Q: What chemical problem does this site on the DUF3718 domain-containing protein from Alteromonadales pose for an antibody Fv? Here are the starting sequences.

Target, possibly one domain of the protein: MKTAIISALAATIALGGVTLSKPAQANELALSLCTYVQGDDTMRMRKKLRDSRVRIRDVYGSVRCNGQTLLQFAMEHGANDIGTFIVGRLAVEDITGSGDYEWAQANGHADSPVAAAMKERAGL

Starting Fv: VH: EVQLVQSGAEVKKPGSSVKVSCKASGYTFSKYSYSWVRQAPGQGLEWMGEIIPTDGDTYYAQKFQGRVTITADESTSTAYMELSSLRSEDTAVYYCARLGTGPPDYLDYWGQGTLVTVSS VL: NFMLTQPHSVSESPGKTVTISCTRSSGSIGSYAVQWYQQRPGSAPTTVIYRDNKRPSGVPDRFSGSIDSSSNSASLTISGLKTEDEADYYCQSLDSSGFNIVFGGGTKLTVL

Predicted complex (target, then binder):
Amino acid sequence: MKTAIISALAATIALGGVTLSKPAQANELALSLCTYVQGDDTMRMRKKLRDSRVRIRDVYGSVRCNGQTLLQFAMEHGANDIGTFIVGRLAVEDITGSGDYEWAQANGHADSPVAAAMKERAGL
Amino acid sequence: EVQLVQSGAEVKKPGSSVKVSCKASGYTFSKYSYSWVRQAPGQGLEWMGEIIPTDGDTYYAQKFQGRVTITADESTSTAYMELSSLRSEDTAVYYCARLGTGPPDYLDYWGQGTLVTVSS
Amino acid sequence: NFMLTQPHSVSESPGKTVTISCTRSSGSIGSYAVQWYQQRPGSAPTTVIYRDNKRPSGVPDRFSGSIDSSSNSASLTISGLKTEDEADYYCQSLDSSGFNIVFGGGTKLTVL
């Protein structure tokens, strides 16, 4: 499932389809974050977070993109710029508590620049 | 090669305005955002604000809110900073700098600086 | 009021090691990445450390960066000090909002 999966992924990124009766603004934010991660679009991510007055650390634990955390999703898509951006904006406790570094090791992303950034920032 | 080339030095009177330009080359201008940083003689670096060129969105340090206007022209790959109601303490070197797309808030390339002198 | 505090000046002899500190006034030093810039007289700043401890291409490995959570500070360490290292050094991070860039006050390094 090919380029159509990317379009279906964008529809899946609309997290309202993932089980949530969230307000439309919460769904719109999560959709935007997943879309920008898929596109490796750090500039629009920065803009979206600022316009929404949201720090990435405040929503990291609740946002899922096809069931993955933002960093897992970044690693799956080779989105290295935005993945390292997100790592830099998380607290060290968010990185160590998420299991995302261990997930990277277990899921074929041990050599990912995002995994390296997590390791460096969190002292792993 | 990434370059940020700024406009030349200016001498201004108190109460006037100055507009400094910063022309980018060697990369896609609109992929990045740009900060302006100033440095008074013998003093440290002071962040003034930034622009995201694709939407024209700006964010200013509280100290400069109301006096600074940062703009960008995608067609010429140029960012601008205008500072109004100039005072003698605005005498400084003004730098533009590009924010990198990976590490957050990392100013990876800097312009050469523009000296603005405010004197009566 | 938020600040990144650096010593005003440090000095050391060629061949020795110097460490420049950068202490965060509120929030954890680990909350946002720390950059270090070198500025020689009459020149624009250049990056010597980004993302706490990474060197851009072309920066000698005698430059290193570190974070100390217990003192809530970052440090720039320059080993094998050379006269060409004489410059002003600035740390940089974000304020507690996570959107404003803030520089430390700067440290003048003198190599005697």

A: The site is largely helical and rich in arginine and lysine, with acidic and hydrophobic residues among them. A binder has to accommodate both the charges and the nonpolar surface between them. All structures and binding effects here are computed, not measured. Numbering runs sequentially along each chain and follows no antibody scheme.

Q: What does heavy-chain D57->N do in CDR-H2?

A: Predicted binding is reduced, so the start remains the baseline. The aspartate forms a salt bridge with target K47, though it also sits near the like-charged target D51. Asparagine removes the charge, but this design has no reliable pose, so contacts cannot explain the loss.

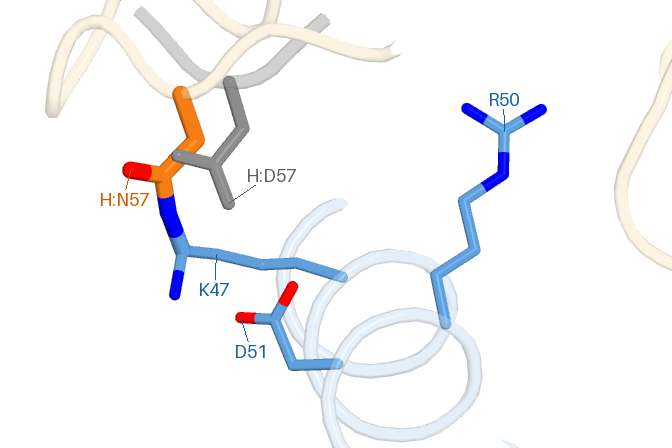
Heavy-chain D57->N with target K47, R50 and D51, showing the old side chain in gray, the new one in orange and target residues in blue. These views use one predicted model apiece and draw its polar contacts as dashes; some don't hold up in repeat predictions, and the text doesn't count them.

Q: And heavy-chain T101->K / light-chain G30->R?

A: This design scores above the baseline and replaces it. In CDR-L1, R30 keeps the backbone hydrogen bond to target R121 and adds packing against target V92. In CDR-H3, K101 gives up hydrogen bonds to target T42 and D81, while heavy-chain P104 loses contact with target F85 and R89. The added packing may outweigh these losses, but neither mutation is tested alone.

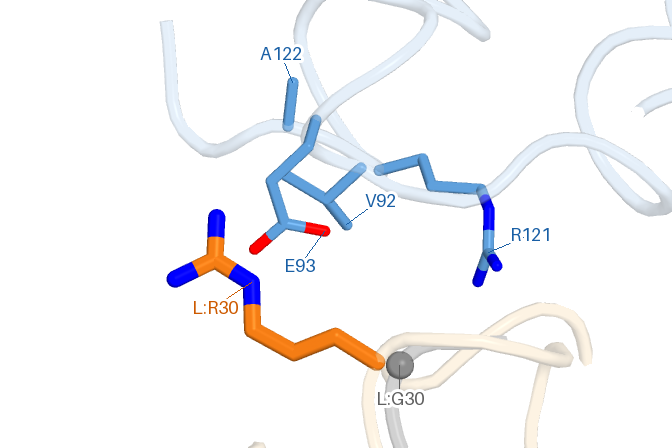
Light-chain G30->R with target V92, E93, R121 and A122.

Q: How does light-chain F99->D in CDR-L3 fare?

A: Computed binding goes down, and F99 stays. Phenylalanine lies against target L49 and R50. Aspartate keeps the R50 contacts, including a backbone hydrogen bond, but loses L49. This suggests that hydrophobic coverage matters more here than an extra negative charge.

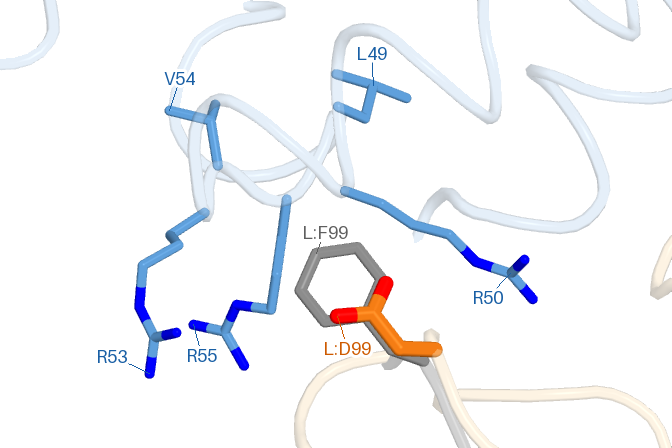
Light-chain F99->D with target L49, R50, R53, V54 and R55.

Q: What about heavy-chain Y32->W/D55->E?

A: Predicted binding is essentially unchanged, and the pair is not kept. In CDR-H1, tyrosine only grazes target M43, and tryptophan finds no lasting contact. In CDR-H2, the longer glutamate keeps the salt bridge to target K47 and adds one to R44, yet the pair shows no net benefit.

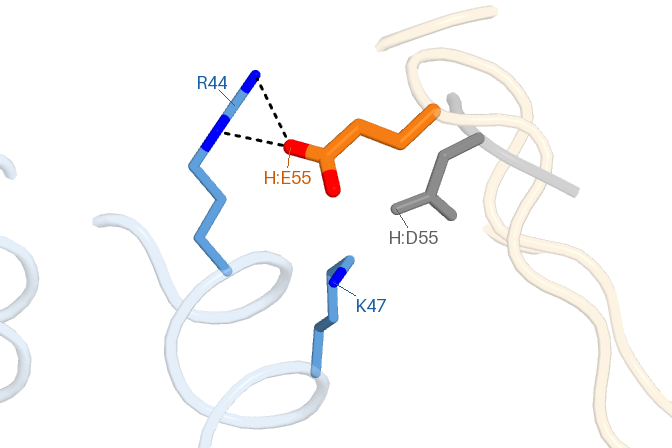
Heavy-chain D55->E with target R44 and K47.

Q: What happens with heavy-chain P104->D in CDR-H3?

A: The predicted effect is positive, giving a new baseline. Proline rests against target G88, whereas aspartate has no consistent partner. An acid may suit the generally basic surroundings, but direct contacts do not explain the gain.

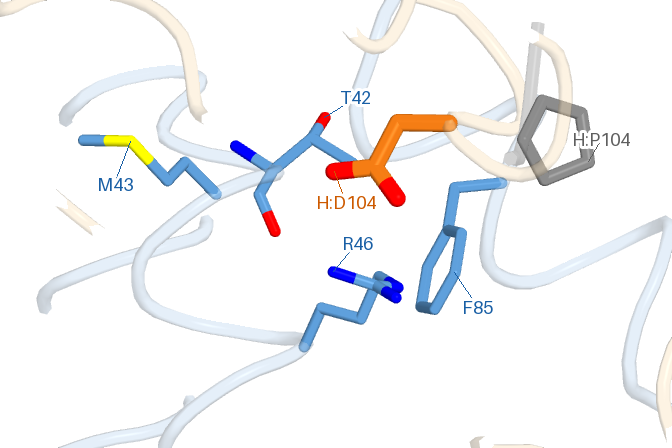
Heavy-chain P104->D with target T42, M43, R46 and F85, the old binder overlaid on the new pose.

Q: And heavy-chain P53->N/D104->S?

A: It scores about level with the baseline, which stays. Either residue at CDR-H2 position 53 just brushes target M43, and S104 hardly reaches target G88. Light-chain S31 gains a backbone hydrogen bond to target R121. The two mutations could each be neutral or could offset one another.

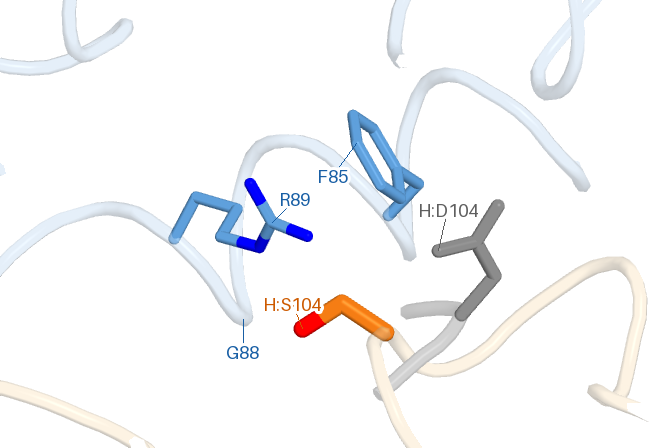
Heavy-chain D104->S with target F85, G88 and R89, the old binder overlaid on the new pose.

Q: What does heavy-chain D57->T give?

A: Predicted binding is improved, and T57 is carried forward. Threonine keeps the packing against target K47, shedding both the salt bridge and the like-charge approach to target D51. Charge removal cannot be the whole explanation, since asparagine scores below aspartate in the starting design. Threonine's compact, branched shape may also matter.

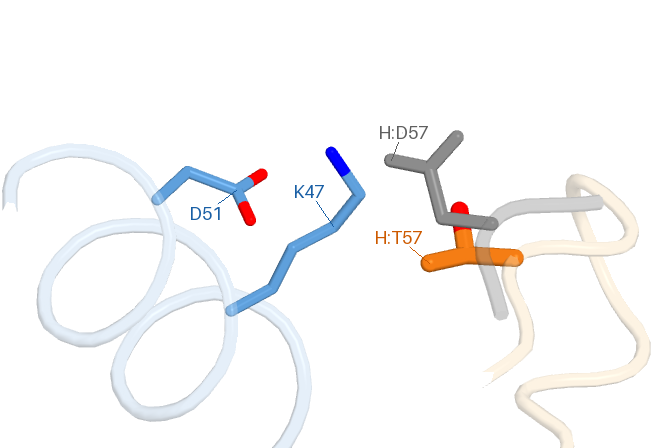
Heavy-chain D57->T with target K47 and D51.

Q: How about light-chain Y32->A in CDR-L1?

A: The mutation is predicted to be harmful and is dropped. Tyrosine packs against target R89, while alanine only skims target G88 and R121. Light-chain N53 also loses its hydrogen bond to target E120. The ring probably offers arginine a broad surface that a methyl group cannot supply.

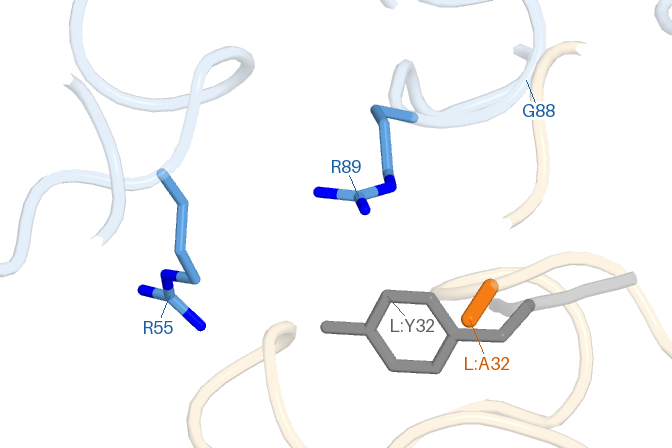
Light-chain Y32->A with target R55, G88 and R89.

Q: What comes of heavy-chain S33->I/D104->P?

A: Computed binding goes up sharply, and this becomes the baseline. In CDR-H1, isoleucine packs against target M43 and R46, which serine scarcely reaches. Unlike the unpartnered aspartate, P104 nestles against target T42, R46 and F85, with a backbone hydrogen bond to R46. Light-chain R51 gains packing against target T84, and light-chain G98 and F99 gain backbone hydrogen bonds to target R89 and R46, respectively. Heavy-chain D105 loses its salt bridge to target R46.

Proline now has different partners from those it had before aspartate replaced it. Isoleucine may help the loop settle differently, though no design isolates that effect.

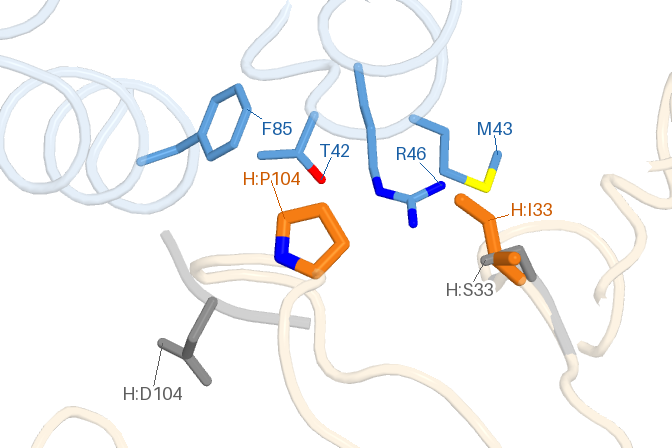
Heavy-chain S33->I/D104->P with target T42, M43, R46 and F85, the old binder overlaid on the new pose.

Q: And heavy-chain Y59->R in CDR-H2?

A: It scores far below the baseline and is not kept. Tyrosine lies along target R50 and hydrogen bonds to target D51. Arginine still touches R50, but loses the hydrogen bond and brings two positive charges together, a likely penalty. CDR-H3 contacts also shift, with both gains and losses.

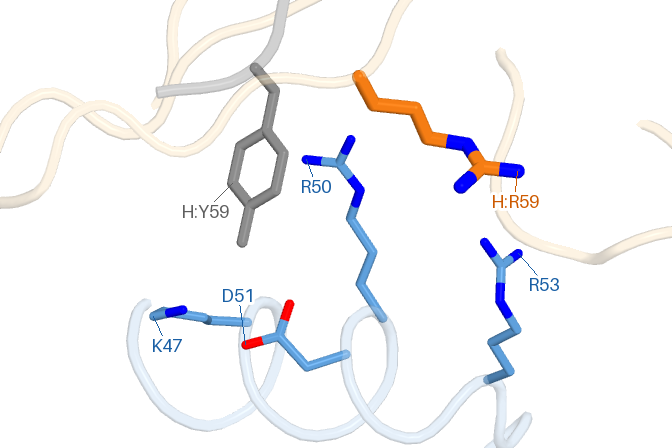
Heavy-chain Y59->R with target K47, R50, D51 and R53.

Q: What about heavy-chain D55->R / light-chain S31->T?

A: The predicted effect is strongly negative, so the baseline holds. Heavy-chain D55 only grazes target K47 here, and arginine puts a positive charge near target R44. In CDR-L1, threonine trades faint contacts with target G88 and R89 for a backbone hydrogen bond to R121. CDR-H3 loses contacts with target T42 and R46. Repulsion is a plausible cause, but the two mutations cannot be separated.

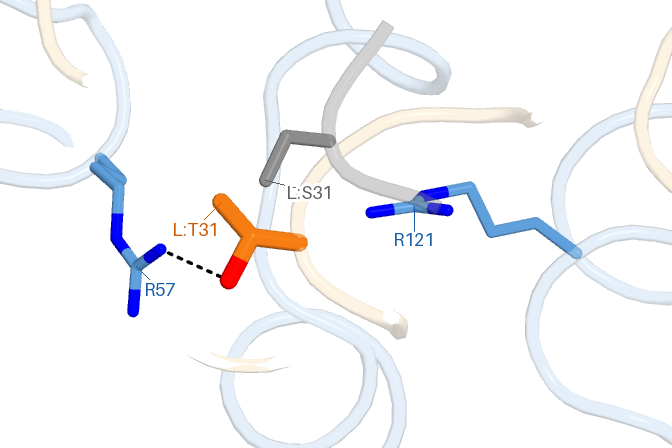
Light-chain S31->T with target R57 and R121.

Q: How does heavy-chain Y59->A compare with the baseline?

A: Predicted binding is greatly reduced, and Y59 stays. Alanine still touches target R50 but loses the hydrogen bond to D51. Heavy-chain I33 and P104 also stop packing against target R46, although the light chain gains hydrogen bonds. Since both alanine and arginine fare poorly, tyrosine's ring and hydroxyl appear valuable in themselves.

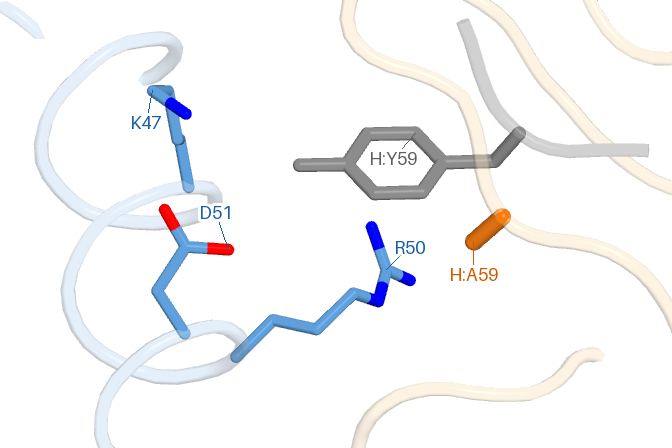
Heavy-chain Y59->A with target K47, R50 and D51.

Q: What does light-chain R51->D do in CDR-L2?

A: Computed binding goes down, so arginine is retained. It reaches target T84, while the shorter aspartate makes no stable contact. CDR-H3 loses contacts with target T42 and F85, which new polar contacts with target R46 and R57 apparently do not offset.

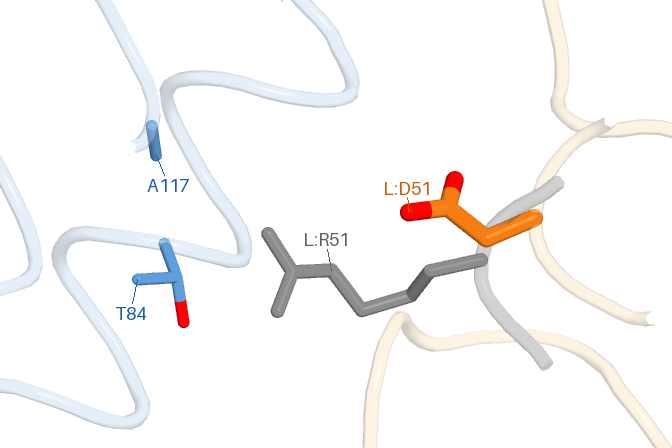
Light-chain R51->D with target T84 and A117.

Q: And light-chain L94->Y in CDR-L3?

A: This is predicted to be very harmful, and leucine remains. Tyrosine packs against target R89, which leucine hardly touches. However, heavy-chain T57, P103 and P104 lose packing against target K47, F85 and T42, respectively, while polar contacts form with target K47 and D81. The larger ring may push the interface into a less favorable arrangement.

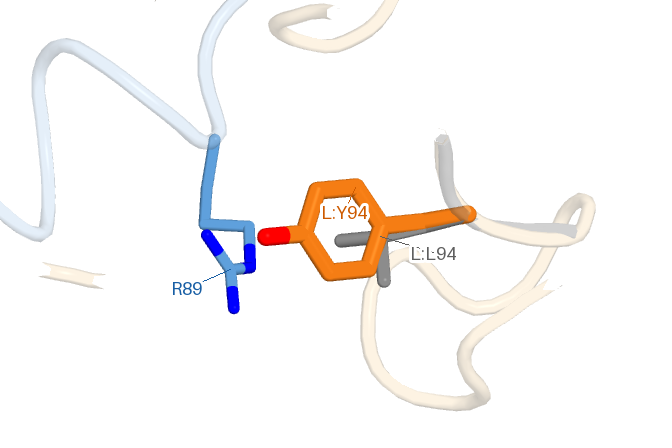
Light-chain L94->Y with target R89, the old binder overlaid on the new pose.

Q: What happens with heavy-chain G102->Y/D105->R in CDR-H3?

A: The design scores far below the baseline and is set aside. Glycine lightly touches target D81 and T84, and aspartate forms a salt bridge with target R89. The mutant's pose is too uncertain to interpret. Crowding and charge repulsion are both possible, but neither mutation can be singled out.

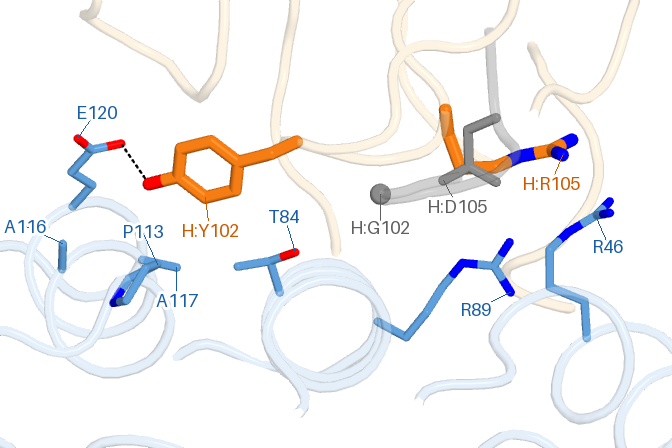
Heavy-chain G102->Y/D105->R with target R46, T84, R89, P113, A116, A117 and E120.

Q: Which design is best overall?

A: It carries heavy-chain S33->I/D57->T/T101->K and light-chain G30->R, with heavy-chain position 104 back at proline. It scores far above the start, and its interface is predicted with confidence.

Final Fv: VH: EVQLVQSGAEVKKPGSSVKVSCKASGYTFSKYIYSWVRQAPGQGLEWMGEIIPTDGTTYYAQKFQGRVTITADESTSTAYMELSSLRSEDTAVYYCARLGKGPPDYLDYWGQGTLVTVSS VL: NFMLTQPHSVSESPGKTVTISCTRSSGSIRSYAVQWYQQRPGSAPTTVIYRDNKRPSGVPDRFSGSIDSSSNSASLTISGLKTEDEADYYCQSLDSSGFNIVFGGGTKLTVL

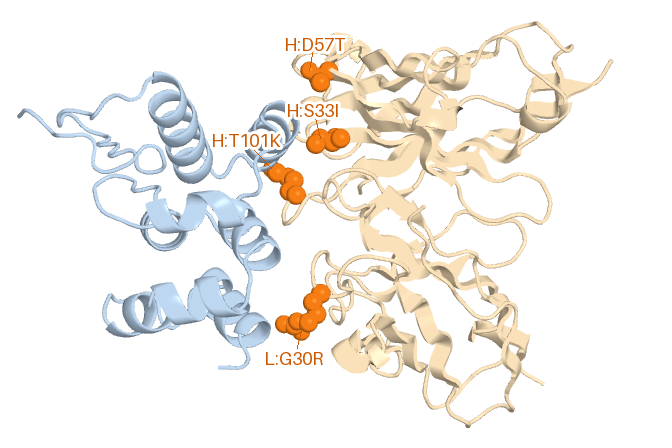
The whole final complex, with the target in pale blue, the binder in pale orange and side chains that differ from the start as orange spheres.

Q: So what does this target want from a binder?

A: The predictions favor packing against its basic side chains and their hydrophobic neighbors. That means aromatic rings at heavy-chain Y59 for target R50 and D51, light-chain F99 for target L49 and R50, and light-chain Y32 for target R89. They also favor nonpolar heavy-chain I33 together with P104 around target M43, R46 and F85, compact heavy-chain T57 against target K47, and long light-chain R51 reaching target T84.

Salt bridges complete the modelled interface: heavy-chain E50 with target R46 and R50, heavy-chain D105 with target R89, and light-chain K54 with target E120, though none is tested alone. The predictions argue against removing those aromatic rings, putting arginine in CDR-H2 near target R50 or possibly R44, and placing a bulky ring at light-chain 94. They also disfavor aspartate at light-chain 51 or 99, basic as the site is.